# Mutating a minibinder against a Bacteroidota Fe2OG dioxygenase domain-containing protein

Target sequence: MRPHYLTDSILEIPAFLSPAECTELMARSEQLGFAEAGVALPGGAQLIKGIRNNYRLEYTDAALAAAFWPRLQPLLPTEPDGAAPVGLYEQFRFYRYDVGERFNKHKDGSVQAGEATSRWTFLLYLNDDFRGGATEFEDLTVTPQRGAALCFRHELRHKGCPVLEGRKYVLRSDILYQNPAR

Starting binder: QESLDSRSDRALLAFILREMRQQPKLDQRAIVRIVRKAPKAGFSPVRIFLRLNRIRRRMRRRRRRRRRRRRQ

Predicted starting complex, target first:
């Protein structure tokens, strides 16, 4: 499927993964095991259900980042300052949402990896056999489609809307850009 | 991109087995190297990654030979 720019800051890539690949990644996440997601505070992570109440699995894998990159790289823009996309951050997160679970409006943080800094979020919808659970931005809402990737700039405020029926799975990382030249 | 069929699966497994024979062991670095060769060989890197990780998990379980442990 070809990429679709929903806005200059939001890119959707239908069928980035096959159904079989989605199923295997979901099964792997359940084998590894999710934990109730906390919010980082000075005393450590704490559960604050006013911000989020989904489940999270931290998953660092350089081979997975390398597996996604050849498909993703040609679809990504060069930034206005000339910076090119250089890779996916190897630290992924799986998220799982049961009925009533959501992730309230927020902005994603940036990460640094060597001489690169992330600028875009990379999100994969691993299933779509649920109701609710849309990804909502200020001016538009994205309906999850199994195997679709959603890439968006970190500074965009967004939320994971509540799941109304079923269970939602997503896999997330960050798209690294070269730091500006001197 | 490729489509899935039974011939594709046999070819994918043959590629994996050939590449694994060229590695001293199937560690993270070996998986990265094999995954990076997949596009040039006409295979999905994600499919290669997933199959290699299943194989590695099976190999590690066999080698540990640990007494069965329920959750800790």
């Amino acid at each position: 499927m070809r990429p679709h720019y929903l806005t200059d800051s939001i890119l959707e890539i239908p069928a980035f993964l096959s159904p079989a690949e989605c199923t295997e990644l979901m099964a792997r996440s359940e084998q590894l095991g999710f934990a109730e997601a906390g919010v980082a505070l000075p005393g450590g992570a704490q559960l604050i259900k006013g911000i989020r109440n989904n489940y999270r699995l931290e998953y660092t894998d350089a081979a997975l980042a390398a597996a996604f990159w050849p498909r993703l790289q040609p679809l990504l823009p060069t930034e206005p300052d000339g910076a090119a996309p250089v890779g996916l951050y190897e630290q992924f997160r799986f998220y799982r949402y049961d009925v009533g679970e959501r992730f309230n409006k927020h902005k994603d943080g940036s990460v640094q990896a060597g001489e690169a800094t992330s600028r875009w979020t990379f999100l994969l919808y691993l299933n779509d056999d649920f109701r609710g659970g849309a990804t909502e931005f200020e001016d538009l809402t994205v309906t999850p489609q199994r195997g679709a990737a959603l890439c968006f700039r970190h500074e965009l405020r967004h939320k994971g809307c509540p799941v109304l029926e079923g269970r939602k799975y997503v896999l997330r990382s960050d798209i690294l850009y070269q730091n500006p030249a001197r | 991109q490729e489509s899935l069929d039974s011939r594709s699966d046999r070819a994918l497994l043959a590629f994996i087995l050939r590449e694994m024979r060229q590695q001293p062991k199937l560690d993270q670095r070996a998986i990265v190297r094999i995954v990076r060769k997949a596009p040039k060989a006409g295979f999905s890197p994600v499919r290669i990654f997933l199959r290699l990780n299943r194989i590695r998990r099976r190999m590690r379980r066999r080698r540990r030979r640990r007494r069965r442990r329920r959750r800790q």

Nothing here is measured in a laboratory: the structures and the effects of the mutations are all computed predictions.

## Valine 32 to tryptophan, asparagine 53 to arginine

Binding is evaluated for these two mutations, which are predicted to hurt it badly. In the starting binder, the first working design, Val32 of helix 2 rests on the target's Ala62 and Ala63, while Asn53 of helix 3 grazes its Asp61. Both replacements are larger, and the candidate has no reliable binding pose.

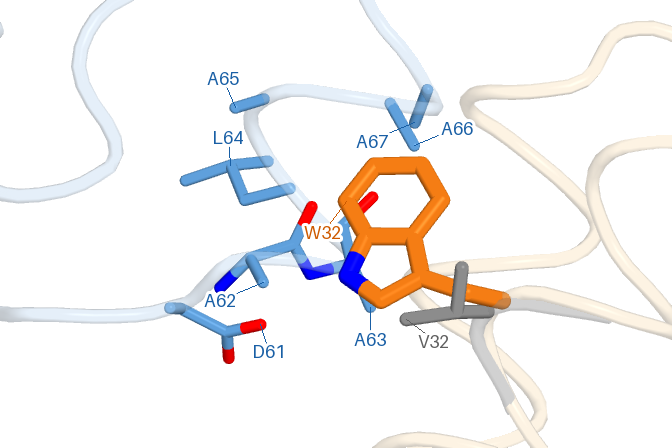
Valine 32 to tryptophan, overlaid on the earlier pose near target residues Asp61 to Ala67, with the old side chain gray, the new one orange and the target blue. Dashes in these pictures mark polar contacts in a single prediction; the text goes by what most predictions agree on, which may be fewer bonds.

## Valine 32 to alanine

This mutation is expected to weaken the complex greatly, and no dependable pose emerges. The target's Ala62 and Ala63 offer only methyl groups, so the binder probably needs valine's reach to meet them.

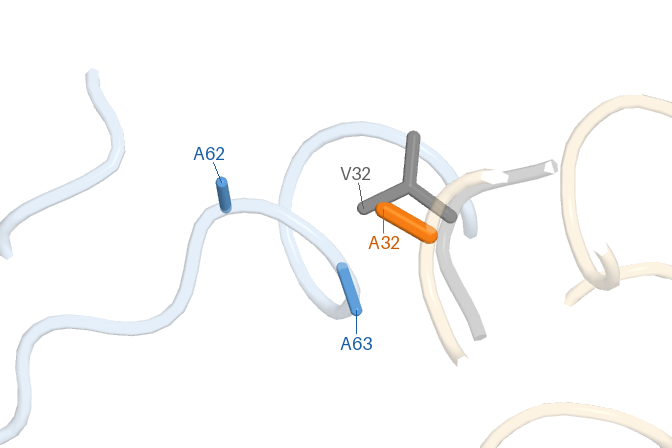
Valine 32 to alanine, beside the target's Ala62 and Ala63.

## Glutamine 28 to serine, leucine 50 to arginine

In this binder, the pair sharply reduces predicted binding. The binder's Gln28, in helix 2, hydrogen-bonds to the target's Asp61, and its Leu50, in helix 3, lies against the target's Glu21, Glu24 and Leu25. Serine is shorter and arginine adds charge, so either could explain why the pose becomes uncertain.

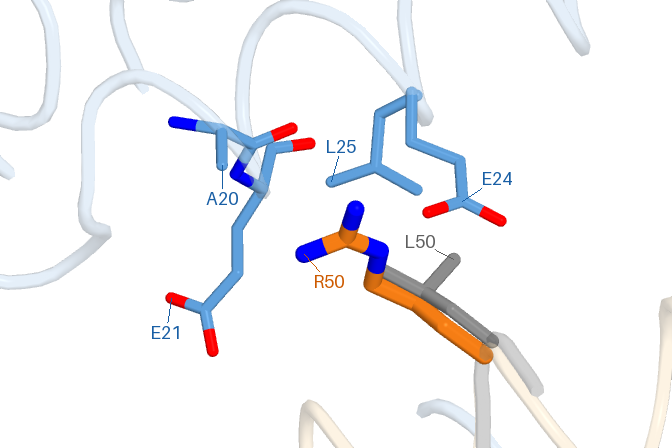
Leucine 50 to arginine, overlaid on the earlier pose near the target's Glu21, Glu24 and Leu25.

## Glutamine 28 to asparagine, proline 39 to glutamate

The binder with these mutations falls far below the working design in predicted binding, with no trustworthy pose. Asparagine keeps the amide that bonds to the target's Asp61 but shortens its reach. Glutamate puts a charge where the binder's Pro39, in helix 2, touches the target's nonpolar Pro70. Their effects cannot be separated.

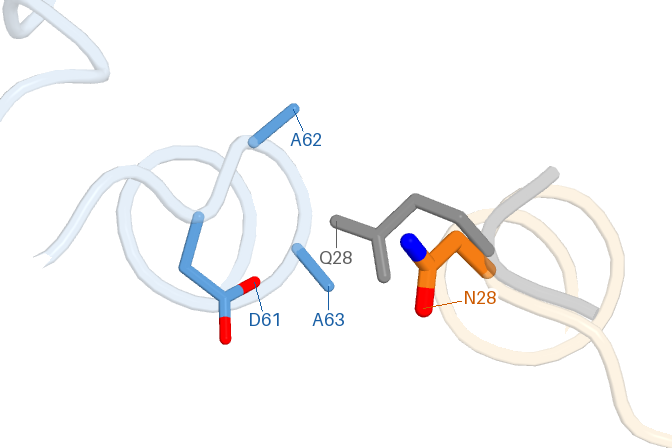
Glutamine 28 to asparagine, near the target's Asp61, Ala62 and Ala63.

## Valine 35 to threonine, leucine 50 to arginine

Evaluated together, these mutations are predicted to do binding serious harm, leaving the pose unresolved. The binder's Val35, in helix 2, covers the target's Ala66 and Ala67, where threonine would bring a hydroxyl to a nonpolar surface. Arginine 50 again appears in a poor candidate despite the target's nearby glutamates, though never alone.

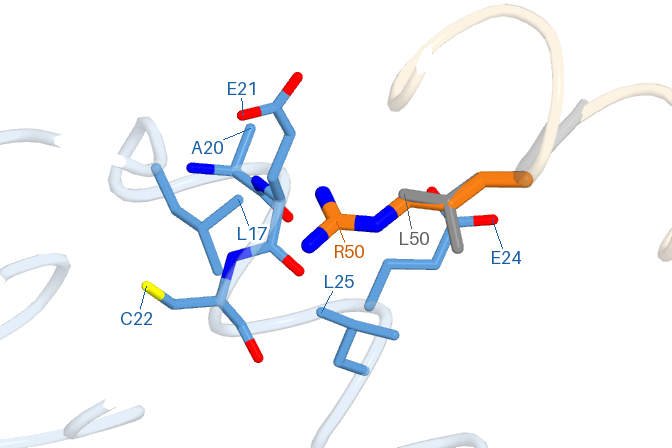
Leucine 50 to arginine, superimposed on the earlier pose by the target's Leu17, Glu21, Glu24 and Leu25.

## Isoleucine 31 to tyrosine, arginine 47 to tyrosine

These mutations are expected to leave the complex much weaker. The binder's Ile31, in helix 2, sits on the target's Ala63, and its Arg47, in helix 3, only brushes the target's Glu21. A rigid ring may fit poorly at either site, but without a credible pose the cause stays open.

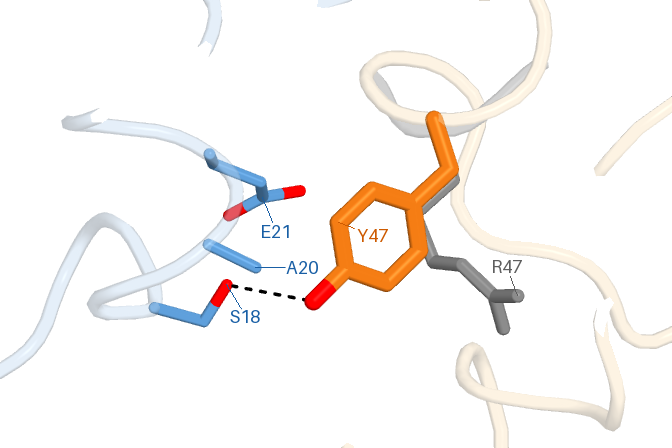
Arginine 47 to tyrosine, near the target's Ser18, Ala20 and Glu21.

## Valine 35 to glutamine, valine 46 to methionine

Here the two mutations cut predicted binding steeply, and the binder cannot be placed reliably. Its Val46, in helix 3, nestles among the target's Leu17, Glu21, Ala67 and Phe68, which methionine might crowd. Glutamine 35, like threonine, would put a polar group over the target's alanines.

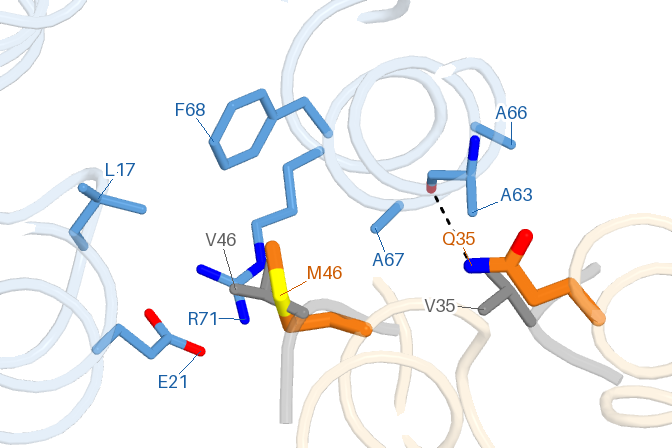
Valine 35 to glutamine and valine 46 to methionine, with the target's Leu17, Glu21, Ala66, Ala67 and Phe68.

## Valine 32 to isoleucine, leucine 50 to tyrosine

This candidate is predicted to underperform the working design by a wide margin, again without a settled pose. Isoleucine adds just one carbon over the target's Ala62 and Ala63, and tyrosine brings a ring toward its Glu21, Glu24 and Leu25. Both sites remain largely hydrophobic, which suggests that shape matters at one or both.

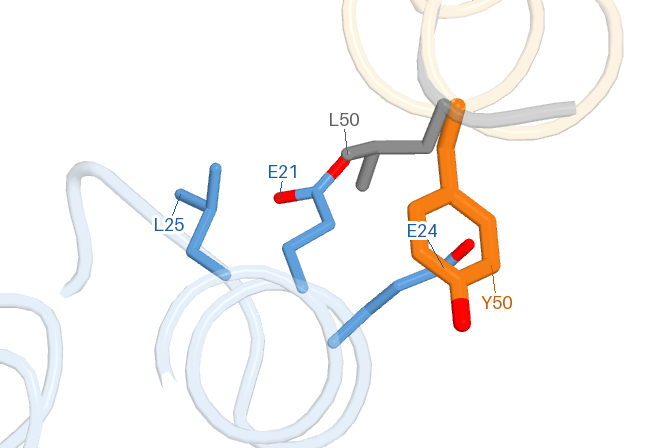
Leucine 50 to tyrosine, overlaid on the earlier pose beside the target's Glu21, Glu24 and Leu25.

## Proline 39 to lysine, phenylalanine 49 to isoleucine

On evaluation, this pair is predicted to hurt binding. The binder's Phe49, in helix 3, spans the target's Asp61, Ala63 and Leu64, whereas isoleucine reaches only Ala63. Lysine 39 gives up the contact with the target's Pro70.

The binder also shifts. Its Gln28, Ile31 and Val32 lose their respective contacts with the target's Asp61, Ala63 and Ala62. Its Arg47 and Arg51 now meet the target's Ala20 and Glu24, while its Asp9 comes unfavorably close to Glu24. The ring, the proline or both seem to hold the original pose.

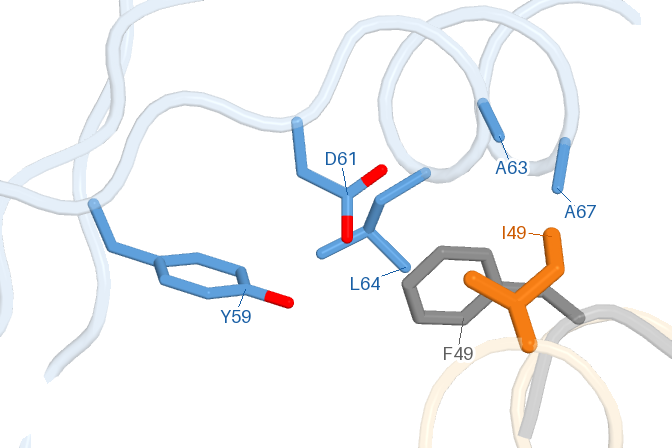
Phenylalanine 49 to isoleucine, with the target's Tyr59, Asp61, Ala63, Leu64 and Ala67.

## Valine 32 to aspartate, arginine 54 to histidine

A far weaker complex is expected from these mutations, and no convincing pose remains. Aspartate would set a charge against the target's Ala62 and Ala63. Histidine, short and mostly neutral, is unlikely to preserve the salt bridge from the binder's Arg54, in helix 3, to the target's Glu24.

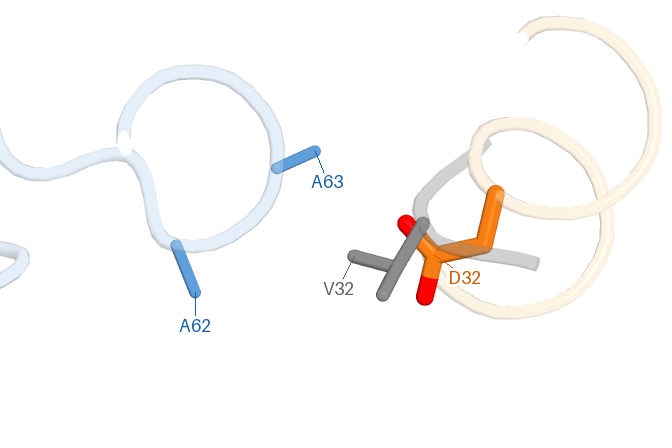
Valine 32 to aspartate, facing the target's Ala62 and Ala63.

## Valine 32 to tryptophan

Made alone, this mutation greatly reduces predicted binding and leaves the pose undetermined, so it could account for the first candidate's result. Since alanine also fares badly, the space over the target's Ala62 and Ala63 appears to suit a side chain of about valine's size. The starting binder is still the working design.

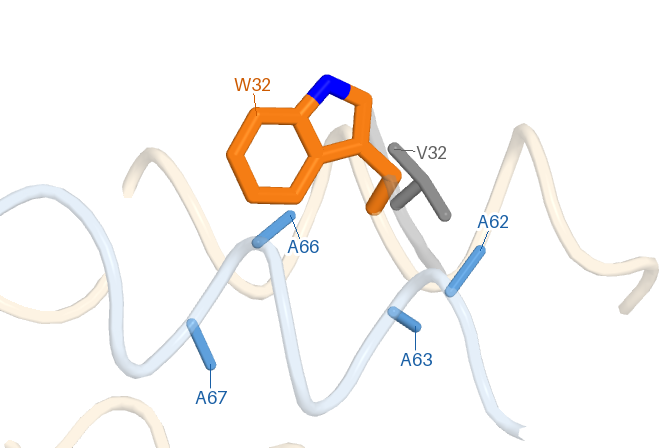
Valine 32 to tryptophan, near the target's Ala62, Ala63, Ala66 and Ala67.

## Phenylalanine 49 to tyrosine

The binder with this mutation is predicted to outbind the working design, and replaces it. The ring keeps its contacts with the target's Asp61, Ala63 and Leu64 and now touches Ala67, while the residue gains hydrogen bonds to the target's Tyr59 and Asp61. The likely advantage is a hydroxyl that finds polar partners at no cost to nonpolar packing.

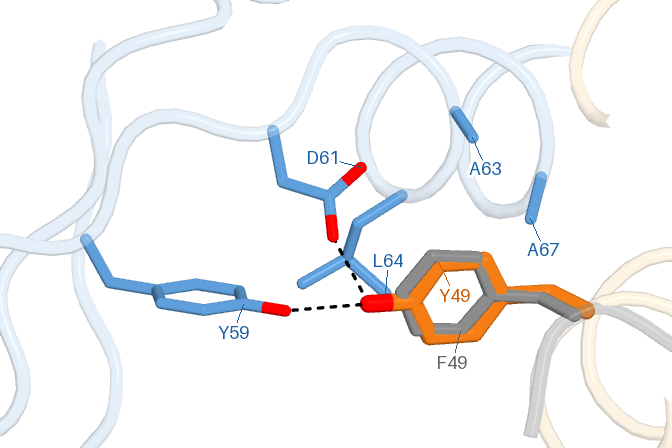
Phenylalanine 49 to tyrosine, among the target's Tyr59, Asp61, Ala63, Leu64 and Ala67.

## Arginine 47 to glutamine, arginine 57 to aspartate

Binding is evaluated for this pair, which is predicted to help, and both mutations join the working design. The binder's Arg57, in helix 3, lies against the target's Arg28, positive against positive, and aspartate turns that encounter into a salt bridge. Glutamine 47 hydrogen-bonds to the target's Glu21, which arginine hardly reached.

The binder's Asn53 now also touches that Arg28, although its Arg56 brings another positive charge close. The charge reversal is an appealing explanation, but neither mutation is isolated.

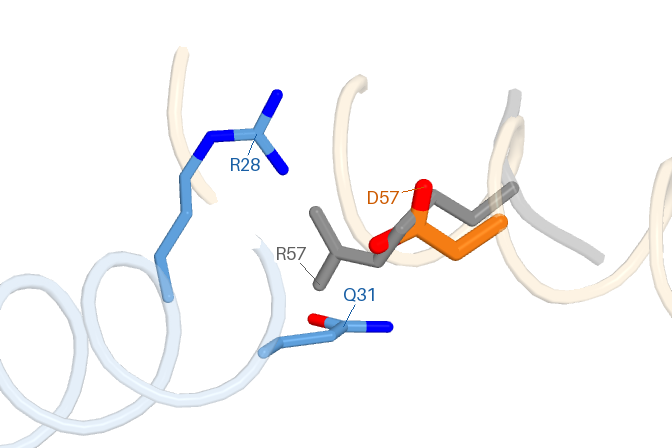
Arginine 57 to aspartate, near the target's Arg28 and Gln31.

## Glutamine 1 to methionine, serine 44 to asparagine

These mutations are expected to strengthen the complex, and both are carried forward. In the working design, the binder's Ser44, in the loop before helix 3, hydrogen-bonds to the target's Arg71. Asparagine, whose amide can both donate and accept, bonds to Arg71 and Glu21 together, while the binder's Gln47 loses its bond to Glu21. Position 1 has no lasting target contact before or after, so the asparagine is the likelier, though unproven, contributor.

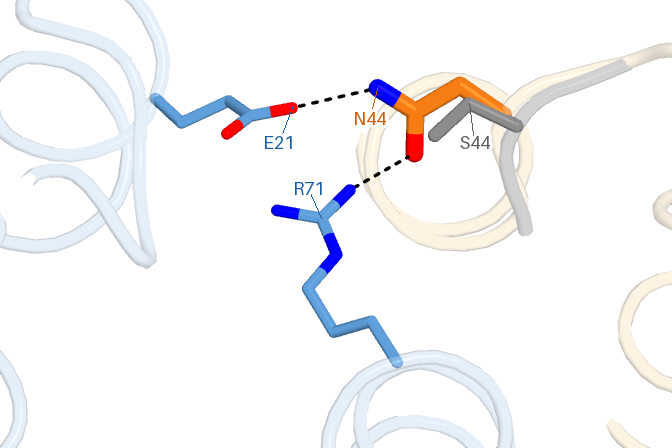
Serine 44 to asparagine, with the target's Glu21 and Arg71.

## Isoleucine 31 to methionine, proline 39 to phenylalanine

In this binder, the pair leaves predicted binding about the same, and the working design stands. Methionine takes over the contact with the target's Ala63, and phenylalanine the one with its Pro70. The binder's Gln28 gains packing against the target's Asp61 and hydrogen bonds to the backbone of Ala62 and Ala63, with no net benefit. Both mutated positions seem to tolerate some other nonpolar side chains.

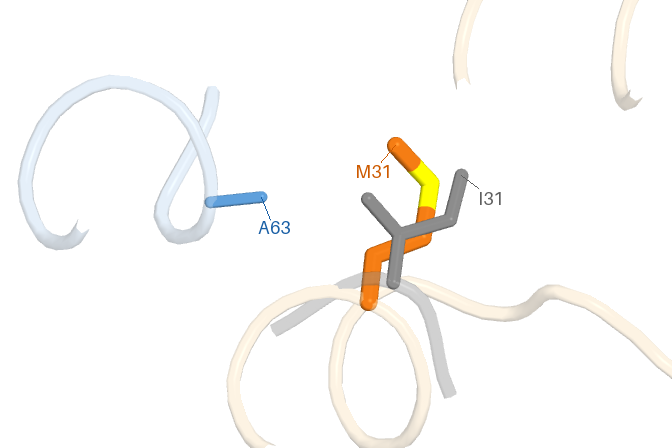
Isoleucine 31 to methionine, beside the target's Ala63.

## The resulting design

The best design overall carries Met1, Asn44, Gln47, Tyr49 and Asp57. It has a confidently modelled interface and is predicted to bind far better than the starting binder.

Final sequence: MESLDSRSDRALLAFILREMRQQPKLDQRAIVRIVRKAPKAGFNPVQIYLRLNRIRDRMRRRRRRRRRRRRQ

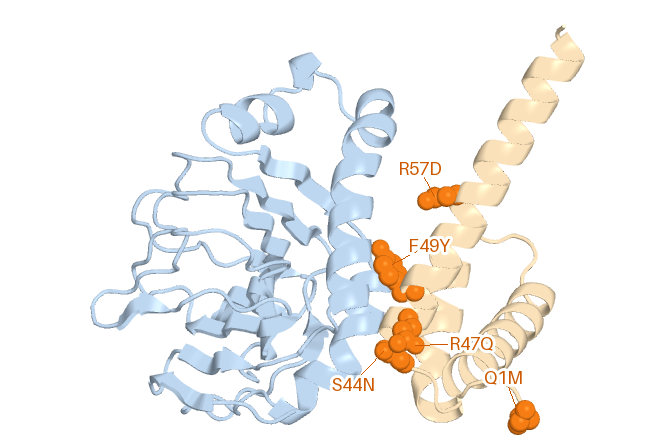
The whole final complex, with the target pale blue, the binder pale orange and the side chains that differ from the start as orange spheres.

## What this target wants from a binder

The predictions favor nonpolar side chains over the target's helix from Ala62 to Pro70, supplied by binder positions 31, 32, 35, 39, 45 and 46. Valine suits position 32, while 31 and 39 allow some latitude. The clearest single gain is tyrosine at 49, which combines packing with hydrogen bonds to the target's Tyr59 and Asp61.

Around this core, the favored binder has Gln28 bonding to the target's Asp61, Asn44 linking its Glu21 and Arg71, and Leu50 against its Leu25. Charges are complementary, with the binder's Arg54 facing the target's Glu24 and its Asp57 facing the target's Arg28, which Asn53 also hydrogen-bonds.

The firmest predicted warning is against much smaller or larger side chains at position 32. Paired mutations suggest, less certainly, avoiding polar residues at 35, charges at 32 and 39, shorter side chains at 28, replacements for Leu50, loss of the ring at 49, and positive charge opposite the target's Arg28.